# A nanobody against Cryobacterium ribonuclease PH

The target is ribonuclease PH from Cryobacterium, and the sequence shown may be just one domain of it. The binder is a nanobody of 126 residues, numbered sequentially along its chain.

Target sequence: MNKRAVLKKIRDAAKARGLDYREVELTNHTGIVVGETRSTIGRHSEVAEGTARAFYKQFEKELGKGWWR

Starting nanobody: QVQLVESGGGLVQAGGSLRLSCAASGNSFIFMEVGWYRQTPGSQRELVATIEWDINGYAGNTNYVDSVKGRFTISGDNAKNTVYLQMSSLKPEDTAVYYCNLLLYSRRTRRFEHYWGQGTQVTVSS

The two are predicted to dock like this:
Amino acid sequence: MNKRAVLKKIRDAAKARGLDYREVELTNHTGIVVGETRSTIGRHSEVAEGTARAFYKQFEKELGKGWWR
Amino acid sequence: QVQLVESGGGLVQAGGSLRLSCAASGNSFIFMEVGWYRQTPGSQRELVATIEWDINGYAGNTNYVDSVKGRFTISGDNAKNTVYLQMSSLKPEDTAVYYCNLLLYSRRTRRFEHYWGQGTQVTVSS
Repeated sequence: MNKRAVLKKIRDAAKARGLDYREVELTNHTGIVVGETRSTIGRHSEVAEGTARAFYKQFEKELGKGWWR
Repeated sequence: QVQLVESGGGLVQAGGSLRLSCAASGNSFIFMEVGWYRQTPGSQRELVATIEWDINGYAGNTNYVDSVKGRFTISGDNAKNTVYLQMSSLKPEDTAVYYCNLLLYSRRTRRFEHYWGQGTQVTVSS
């Protein structure tokens, strides 16, 4: 999957819920904050589908259970 | 405002060990990454090690420069807002001022911000 599409899906879901979405480049990863939740994702443009789903699940507290479906 | 306090430096013989601490005080922020850097007179600061925070605030991914791999370990204690650098098998070339750098997300400003500690001297005698 395309990393930019993965991040856009999170950003759009955050916007729909009135939550801040922020990105920052860390030493080795891209850092993401949605509301009070932080996480990281690799810098490669391709993201394995299982990795993308695990990443979406990390934001369930902010975006809702199963929000990506 | 965030304040950083480094400690744990000092004089040690080659082959010895030290543990550096970097404690953050203040409120209303989310840690993203902490890095340890070192600097000798006349040189630029160089990265030594980094630690990234994971989704629940637990310390996660670490990274090291080659010259310290296997000898230094970076770790975090989220309950104390503190990051450690455990240094073992110290060599005279590890002599430097060690600085921590904190990257955080400020809830107040809603921005990513960098903070540097004041530095702590590590001296390794041959």

The site lies mainly on the target's strands and loops between Asp20 and Thr40, with Gln58 contributed by a helix. All structures and binding effects described here come from computation, not measurement. Each variant is built on and compared with the working design, the best so far, which begins as the starting nanobody.

## The CDR1 and CDR3 contacts

Q: What happens with E33L and D54W?

A: The modelled interface deteriorates sharply, and no reliable pose emerges. The binder's Glu33 packs against target Leu26 and Thr27 and hydrogen-bonds to Thr27, which leucine's side chain cannot do. Tryptophan also adds bulk where Asp54 makes a backbone hydrogen bond with target Arg38. Either replacement could be responsible.

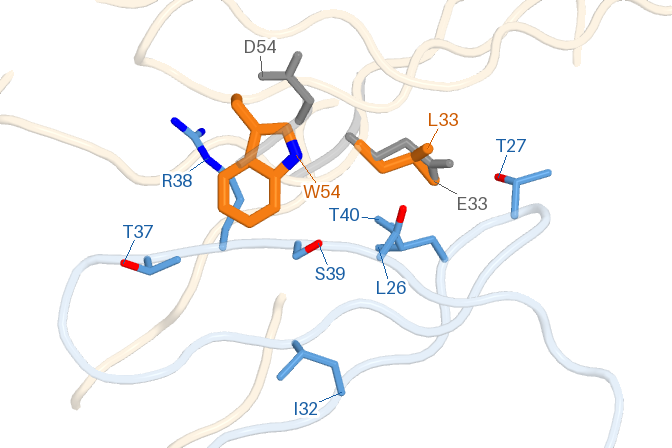
D54W and E33L are laid onto the earlier pose near target Leu26, Thr27 and Arg38, with old side chains gray, new ones orange and target residues blue. In every panel, a dashed line is a polar contact in that particular model; the text counts only contacts that most of the models share.

Q: How do N56D, R107K, R110S and F112V fare together?

A: They bring a large deterioration, leaving the modelled placement uncertain. In the working design, Asn56 has no steady contact, while Arg107 and Arg110 form salt bridges with target Glu36 and Asp20, respectively. Phe112 covers target Arg22, Glu23, Val24 and Val33, a patch that valine may be too small to span.

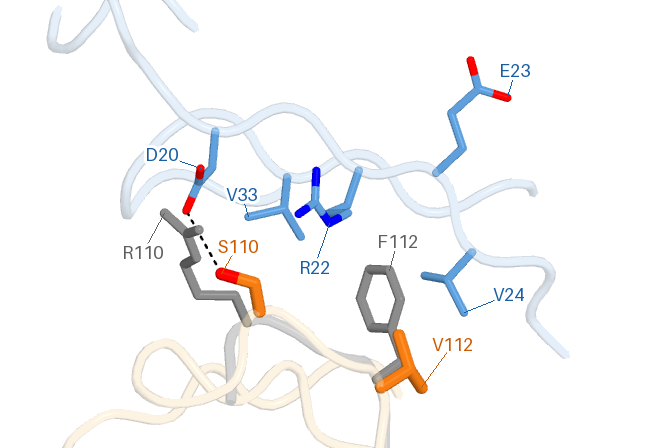
F112V and R110S are shown with target Asp20, Arg22, Val24 and Val33.

Q: What about F31D with R107N?

A: The modelled interface deteriorates greatly, with no trustworthy pose. Phe31 makes a backbone hydrogen bond with target Arg38, which aspartate could in principle keep. Asparagine cannot form Arg107's salt bridge with target Glu36, but the contacts do not establish the cause.

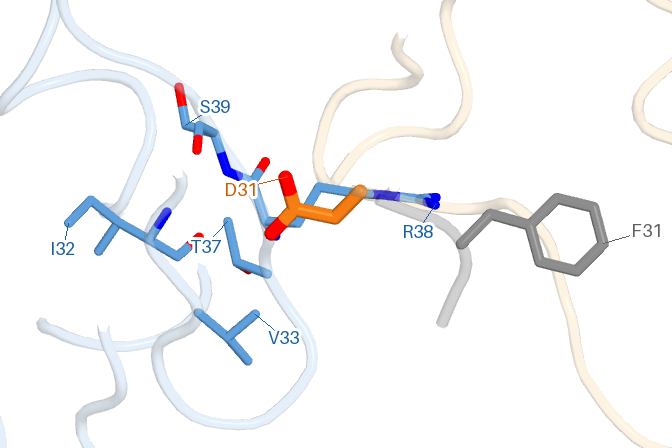
F31D is laid onto the earlier pose near target Val33, Thr37 and Arg38.

Q: Can histidine serve at two CDR3 positions, through R107H and F112H?

A: The modelled interface deteriorates heavily, and the pose becomes uncertain. Histidine is shorter than Arg107 and mostly uncharged beside target Glu36. At binder position 112 it keeps a ring, but a more polar one, which may suit target Val24 and Val33 poorly.

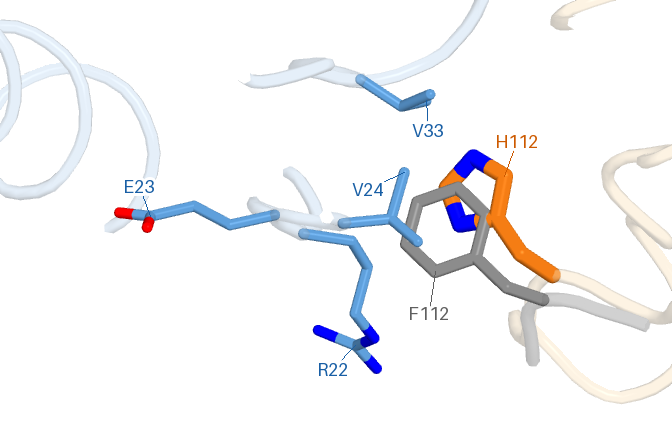
F112H is laid onto the earlier pose beside target Arg22, Glu23, Val24 and Val33.

Q: What follows from R110K and F112Y?

A: A steep deterioration follows, without a dependable modelled pose. Lysine keeps the positive charge facing target Asp20, and tyrosine only adds a hydroxyl to the ring lying on target Val24 and Val33. That patch may have little room for a polar group, though this pair cannot prove it.

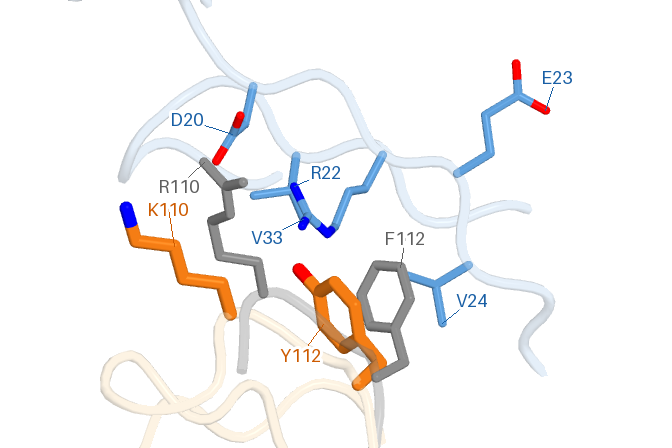
F112Y and R110K are shown with target Asp20, Arg22, Val24 and Val33.

## Around the target's His29 and Arg38

Q: What do I30R, E52D, G57T and F112E do?

A: The modelled interface deteriorates, and no pose is convincing. Charges replace Ile30, which packs on target Glu36 and Arg38, and Phe112, which covers the target's valines. Shortening Glu52 may strain its hydrogen bond to target His29. Gly57 only grazes target Arg38.

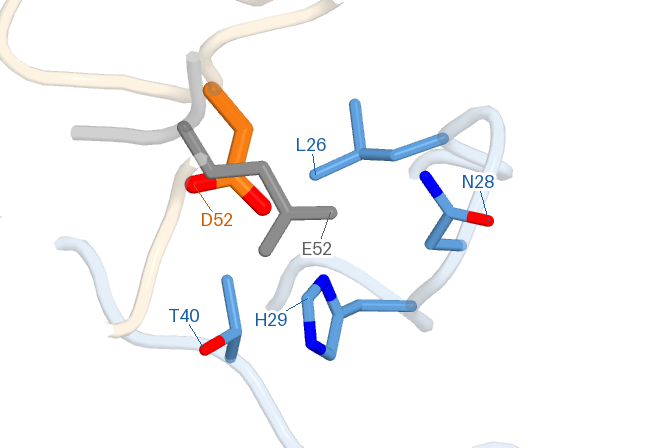
E52D is shown near target Leu26, Asn28 and His29.

Q: How does the design respond to T50H, E52S, W53T and R107E?

A: Its modelled interface deteriorates severely, with no reliable placement. Thr50 rests on target Thr27, Glu52 hydrogen-bonds to target His29, and Trp53 packs on target Arg38. Serine and threonine offer much less reach, while Glu107 would face the like charge of target Glu36. Several problems may add up.

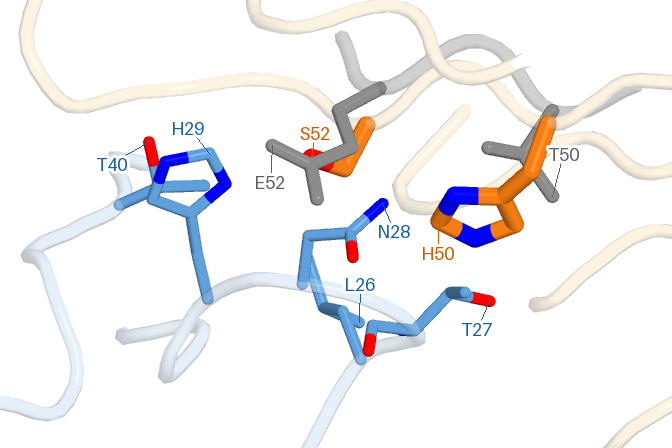
E52S and T50H are laid onto the earlier pose near target Leu26, Thr27 and His29.

Q: What if CDR1 takes I30Q and M32S?

A: The deterioration is large, and the modelled pose is unreliable. Ile30 lies against target Glu36 and Arg38, and Met32 against target Gly31, Val33 and Arg38. Even charged side chains have nonpolar stems, so this surface plausibly prefers hydrophobic cover to glutamine and serine.

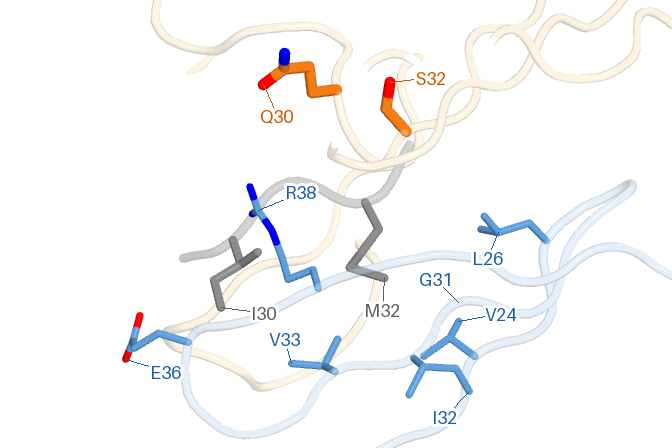
M32S and I30Q are shown with target Gly31, Val33, Glu36 and Arg38.

Q: Where do I30N, F31L, Y105W and R110K lead?

A: The modelled interface deteriorates. Asn30 still touches target Arg38 but loses Ile30's packing on target Glu36. Leu31 keeps the backbone bond to target Arg38, Trp105 still packs on target Arg22 and Val33, and Lys110 still pairs with target Asp20. Elsewhere, Asp54 loses its backbone bond to target Arg38 and Arg107 its salt bridge, suggesting a looser fit on that side.

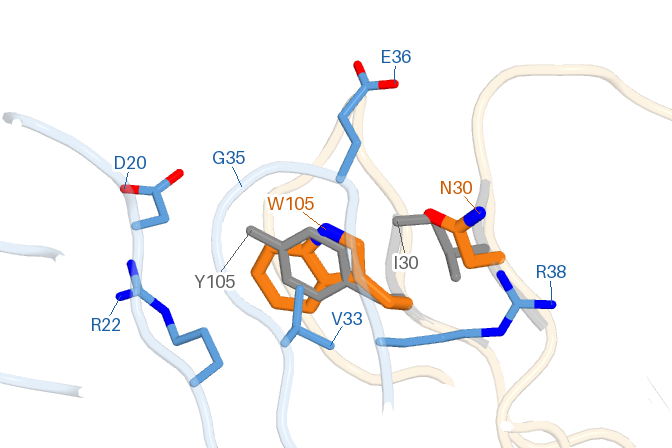
Y105W and I30N are shown with target Arg22, Val33, Glu36 and Arg38.

## The CDR2 loop

Q: What is the effect of D54G and I55Y?

A: The modelled interface improves greatly, and this variant becomes the working design. Gly54 keeps the backbone bond to target Arg38, while Tyr55 packs on target Thr37 and Gln58, as isoleucine did. The binder's Glu52 gains hydrogen bonds to the backbone of target Thr27 and His29 and packs on target Asn28, although Thr50 and Asn63 lose packing there. Glycine's flexibility and tyrosine's broader face may seat the loop better, but their contributions cannot be separated.

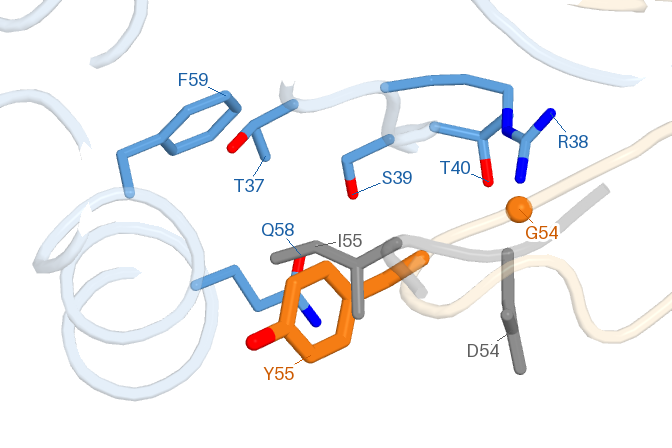
I55Y and D54G are shown with target Thr37, Arg38, Ser39 and Gln58.

Q: What comes of E33S and G54E?

A: The modelled interface deteriorates markedly. Ser33 loses glutamate's hydrogen bonds to target Thr27 and only brushes target Leu26, probably for lack of reach. Glu54 loses the backbone bond to target Arg38 and forms no salt bridge with it, despite their opposite charges.

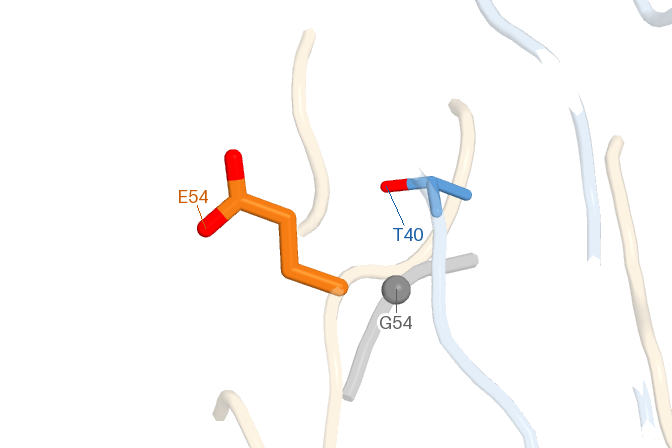
G54E is shown near target Thr40.

## CDR3 and the target's Asp20 to Val24 stretch

Q: How do E33W, G57D, R110G and F112M turn out?

A: They make the modelled interface deteriorate drastically, and no credible pose remains. Tryptophan replaces the carboxylate bonded to target Thr27, and aspartate adds charge at a position that only skims target Arg38. Glycine removes the salt bridge to target Asp20, and methionine lacks Phe112's flat ring. No single cause stands out.

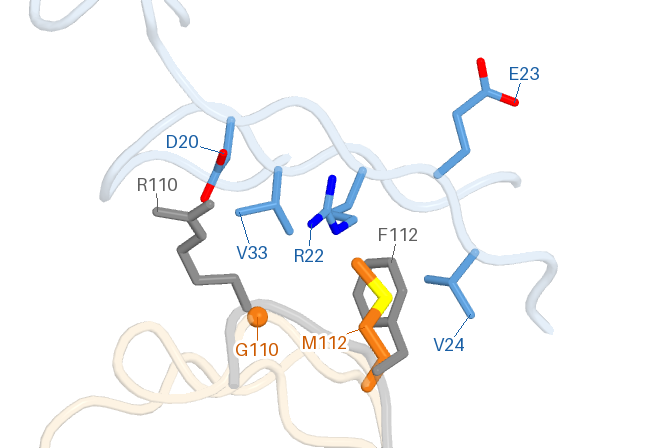
F112M and R110G are shown with target Asp20, Arg22, Val24 and Val33.

Q: What happens when L103G accompanies F112L?

A: The modelled interface deteriorates a great deal. Gly103 loses leucine's contact with target Val24. Leu112 packs on target Val24 and Leu26 but leaves Arg22, Glu23 and Val33. The binder's Tyr105 and Arg110 gain contacts nearby, yet Glu33 loses packing on target Thr27 and Gly54 its bond to target Arg38. Shrinking these hydrophobic side chains seems to disturb the wider fit.

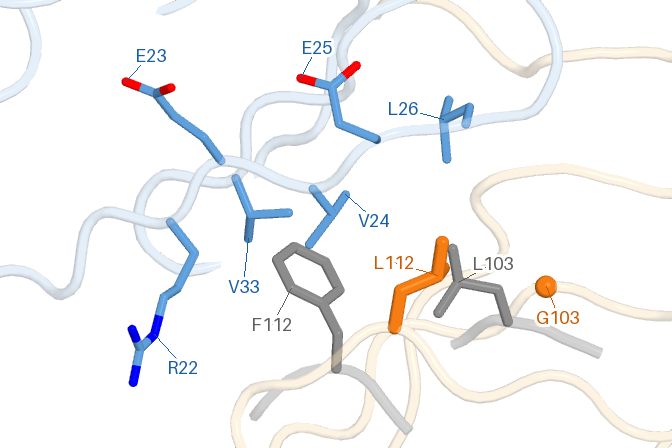
F112L and L103G are shown with target Arg22, Val24, Leu26 and Val33.

Q: What do R107L and R110A bring?

A: The modelled interface improves, so both enter the working design. The salt bridges to target Glu36 and Asp20 disappear, but Leu107 still packs on Glu36, and Ala110 keeps the packing on Asp20 and a backbone bond to target Arg22. Alanine also removes a positive charge near Arg22, which may help. Neither salt bridge appears essential.

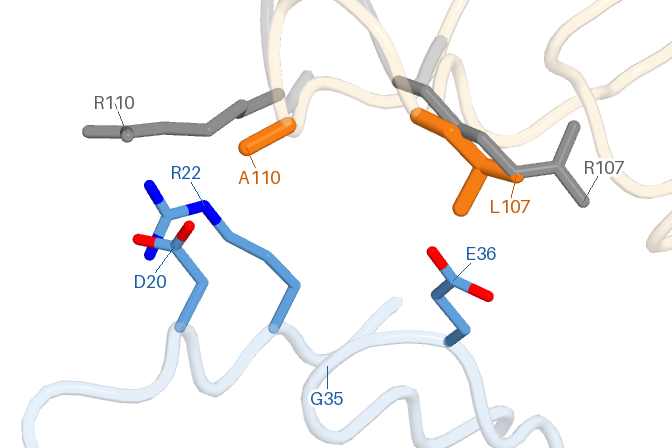
R110A and R107L are shown with target Asp20, Arg22 and Glu36.

## The CDR1 and CDR2 face

Q: What is the result of I30R, E33D, G57W and R111E?

A: A major deterioration leaves the modelled pose in doubt. Arg30 would sit near the like charge of target Arg38, Asp33 may fall short of target Thr27, and Trp57 adds bulk. Replacing Arg111 removes a like charge near target Arg22, but any benefit is hidden.

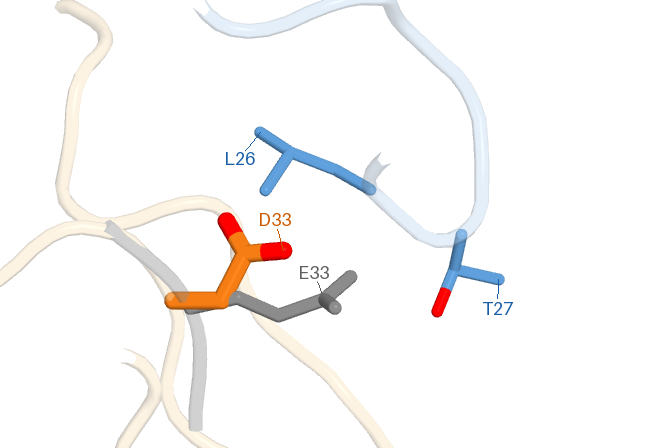
E33D is laid onto the earlier pose beside target Leu26 and Thr27.

Q: How do E52Q and G54A compare with the working design?

A: The modelled interface deteriorates. Gln52 keeps hydrogen bonds to target His29 and the Thr27 backbone, but loses those to the backbone of target Asn28 and His29. Its amide is probably a poorer partner for backbone NH groups than a carboxylate. Ala54 loses the backbone bond to target Arg38, and the binder's Glu33 and Ala110 lose some packing.

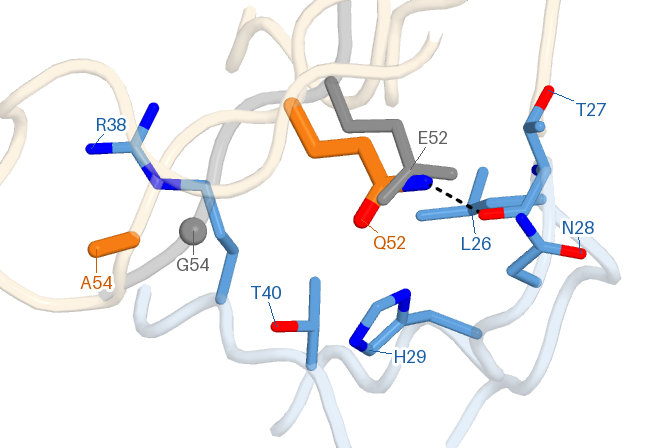
E52Q and G54A are shown with target Thr27, Asn28, His29 and Arg38.

Q: What about M32D, T50Q, E52T and G57D?

A: The modelled interface deteriorates strongly, and the binder adopts a different pose. Asp32 hydrogen-bonds to target Thr27 instead of covering target Gly31, Val33 and Arg38 as methionine did. Thr52 touches target His29 without glutamate's hydrogen bonds, while Gln50 and Asp57 find no steady partner. The new bonds apparently cannot offset these losses.

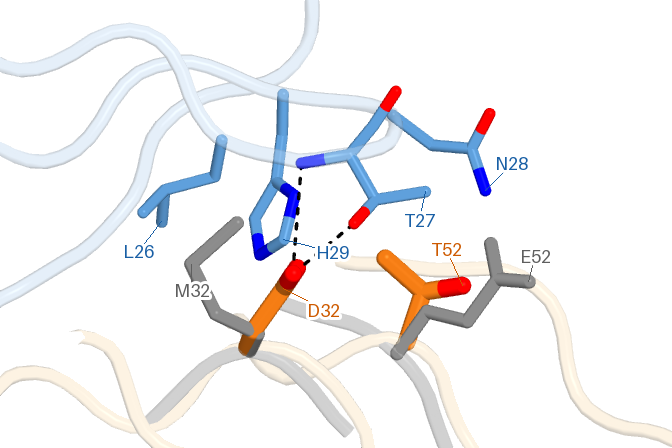
M32D and E52T are shown near target Leu26, Thr27 and His29, with the old binder laid onto the new pose.

Q: How do I30L, F31M, W53F and A110R affect the design?

A: The modelled interface improves, and all four are carried forward. Leu30 adds target Val33 to its packing on Glu36 and Arg38. Met31 keeps the backbone bond to target Arg38, and Phe53 the packing against it. Arg110 restores the salt bridge with target Asp20, while the binder's Glu52 and Asn63 gain packing on target His29 and Thr27, respectively. Better hydrophobic fit may contribute, but no replacement can be credited alone.

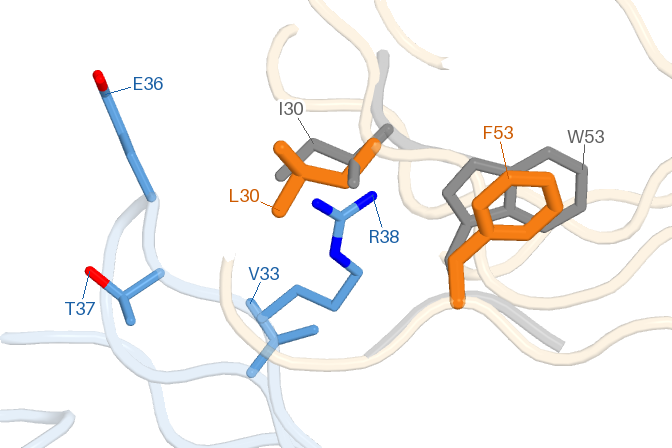
I30L and W53F are shown with target Val33, Glu36 and Arg38.

## The whole interface

This last variant is the best overall. Its modelled interface is confidently predicted and greatly improved over the start. It carries I30L, F31M, W53F, D54G, I55Y and R107L, with arginine back at position 110.

Final nanobody: QVQLVESGGGLVQAGGSLRLSCAASGNSFLMMEVGWYRQTPGSQRELVATIEFGYNGYAGNTNYVDSVKGRFTISGDNAKNTVYLQMSSLKPEDTAVYYCNLLLYSLRTRRFEHYWGQGTQVTVSS

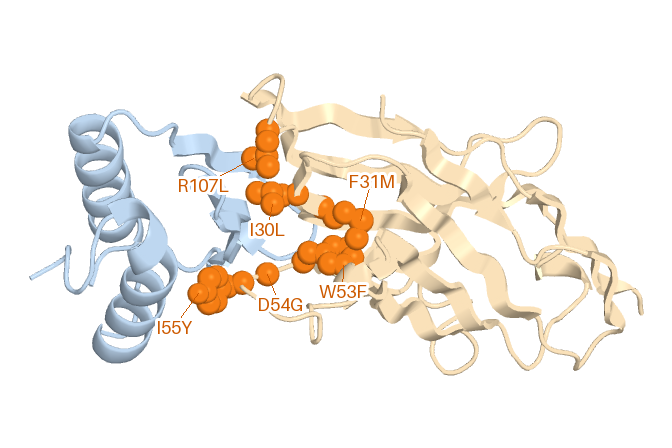
The final complex shows the target in pale blue, the binder in pale orange and side chains that differ from the start as orange spheres.

Because replacements always come in groups, the preferences at single positions are inferences. Against the target's Leu26 to His29 stretch, the predictions favor glutamates at binder positions 33 and 52, with the reach and hydrogen-bond acceptors to engage the loop.

Over target Val24 and Val33 and the stems of nearby charged residues, they favor hydrophobic cover from the binder's Leu30, Met32, Leu103, Tyr105 and Phe112. Target Arg38 is best met by backbone bonds from binder positions 31 and 54, with glycine at 54 and an aromatic ring at 53. Beside these, the binder's Tyr55 lies on target Thr37, Ser39 and Gln58.

Salt bridges look more negotiable: leucine serves at binder position 107, and both alanine and arginine appear in improved variants at 110. The predictions argue against replacing Glu33, Glu52 or Phe112, putting polar side chains at 30 or 32, and adding bulk at 54.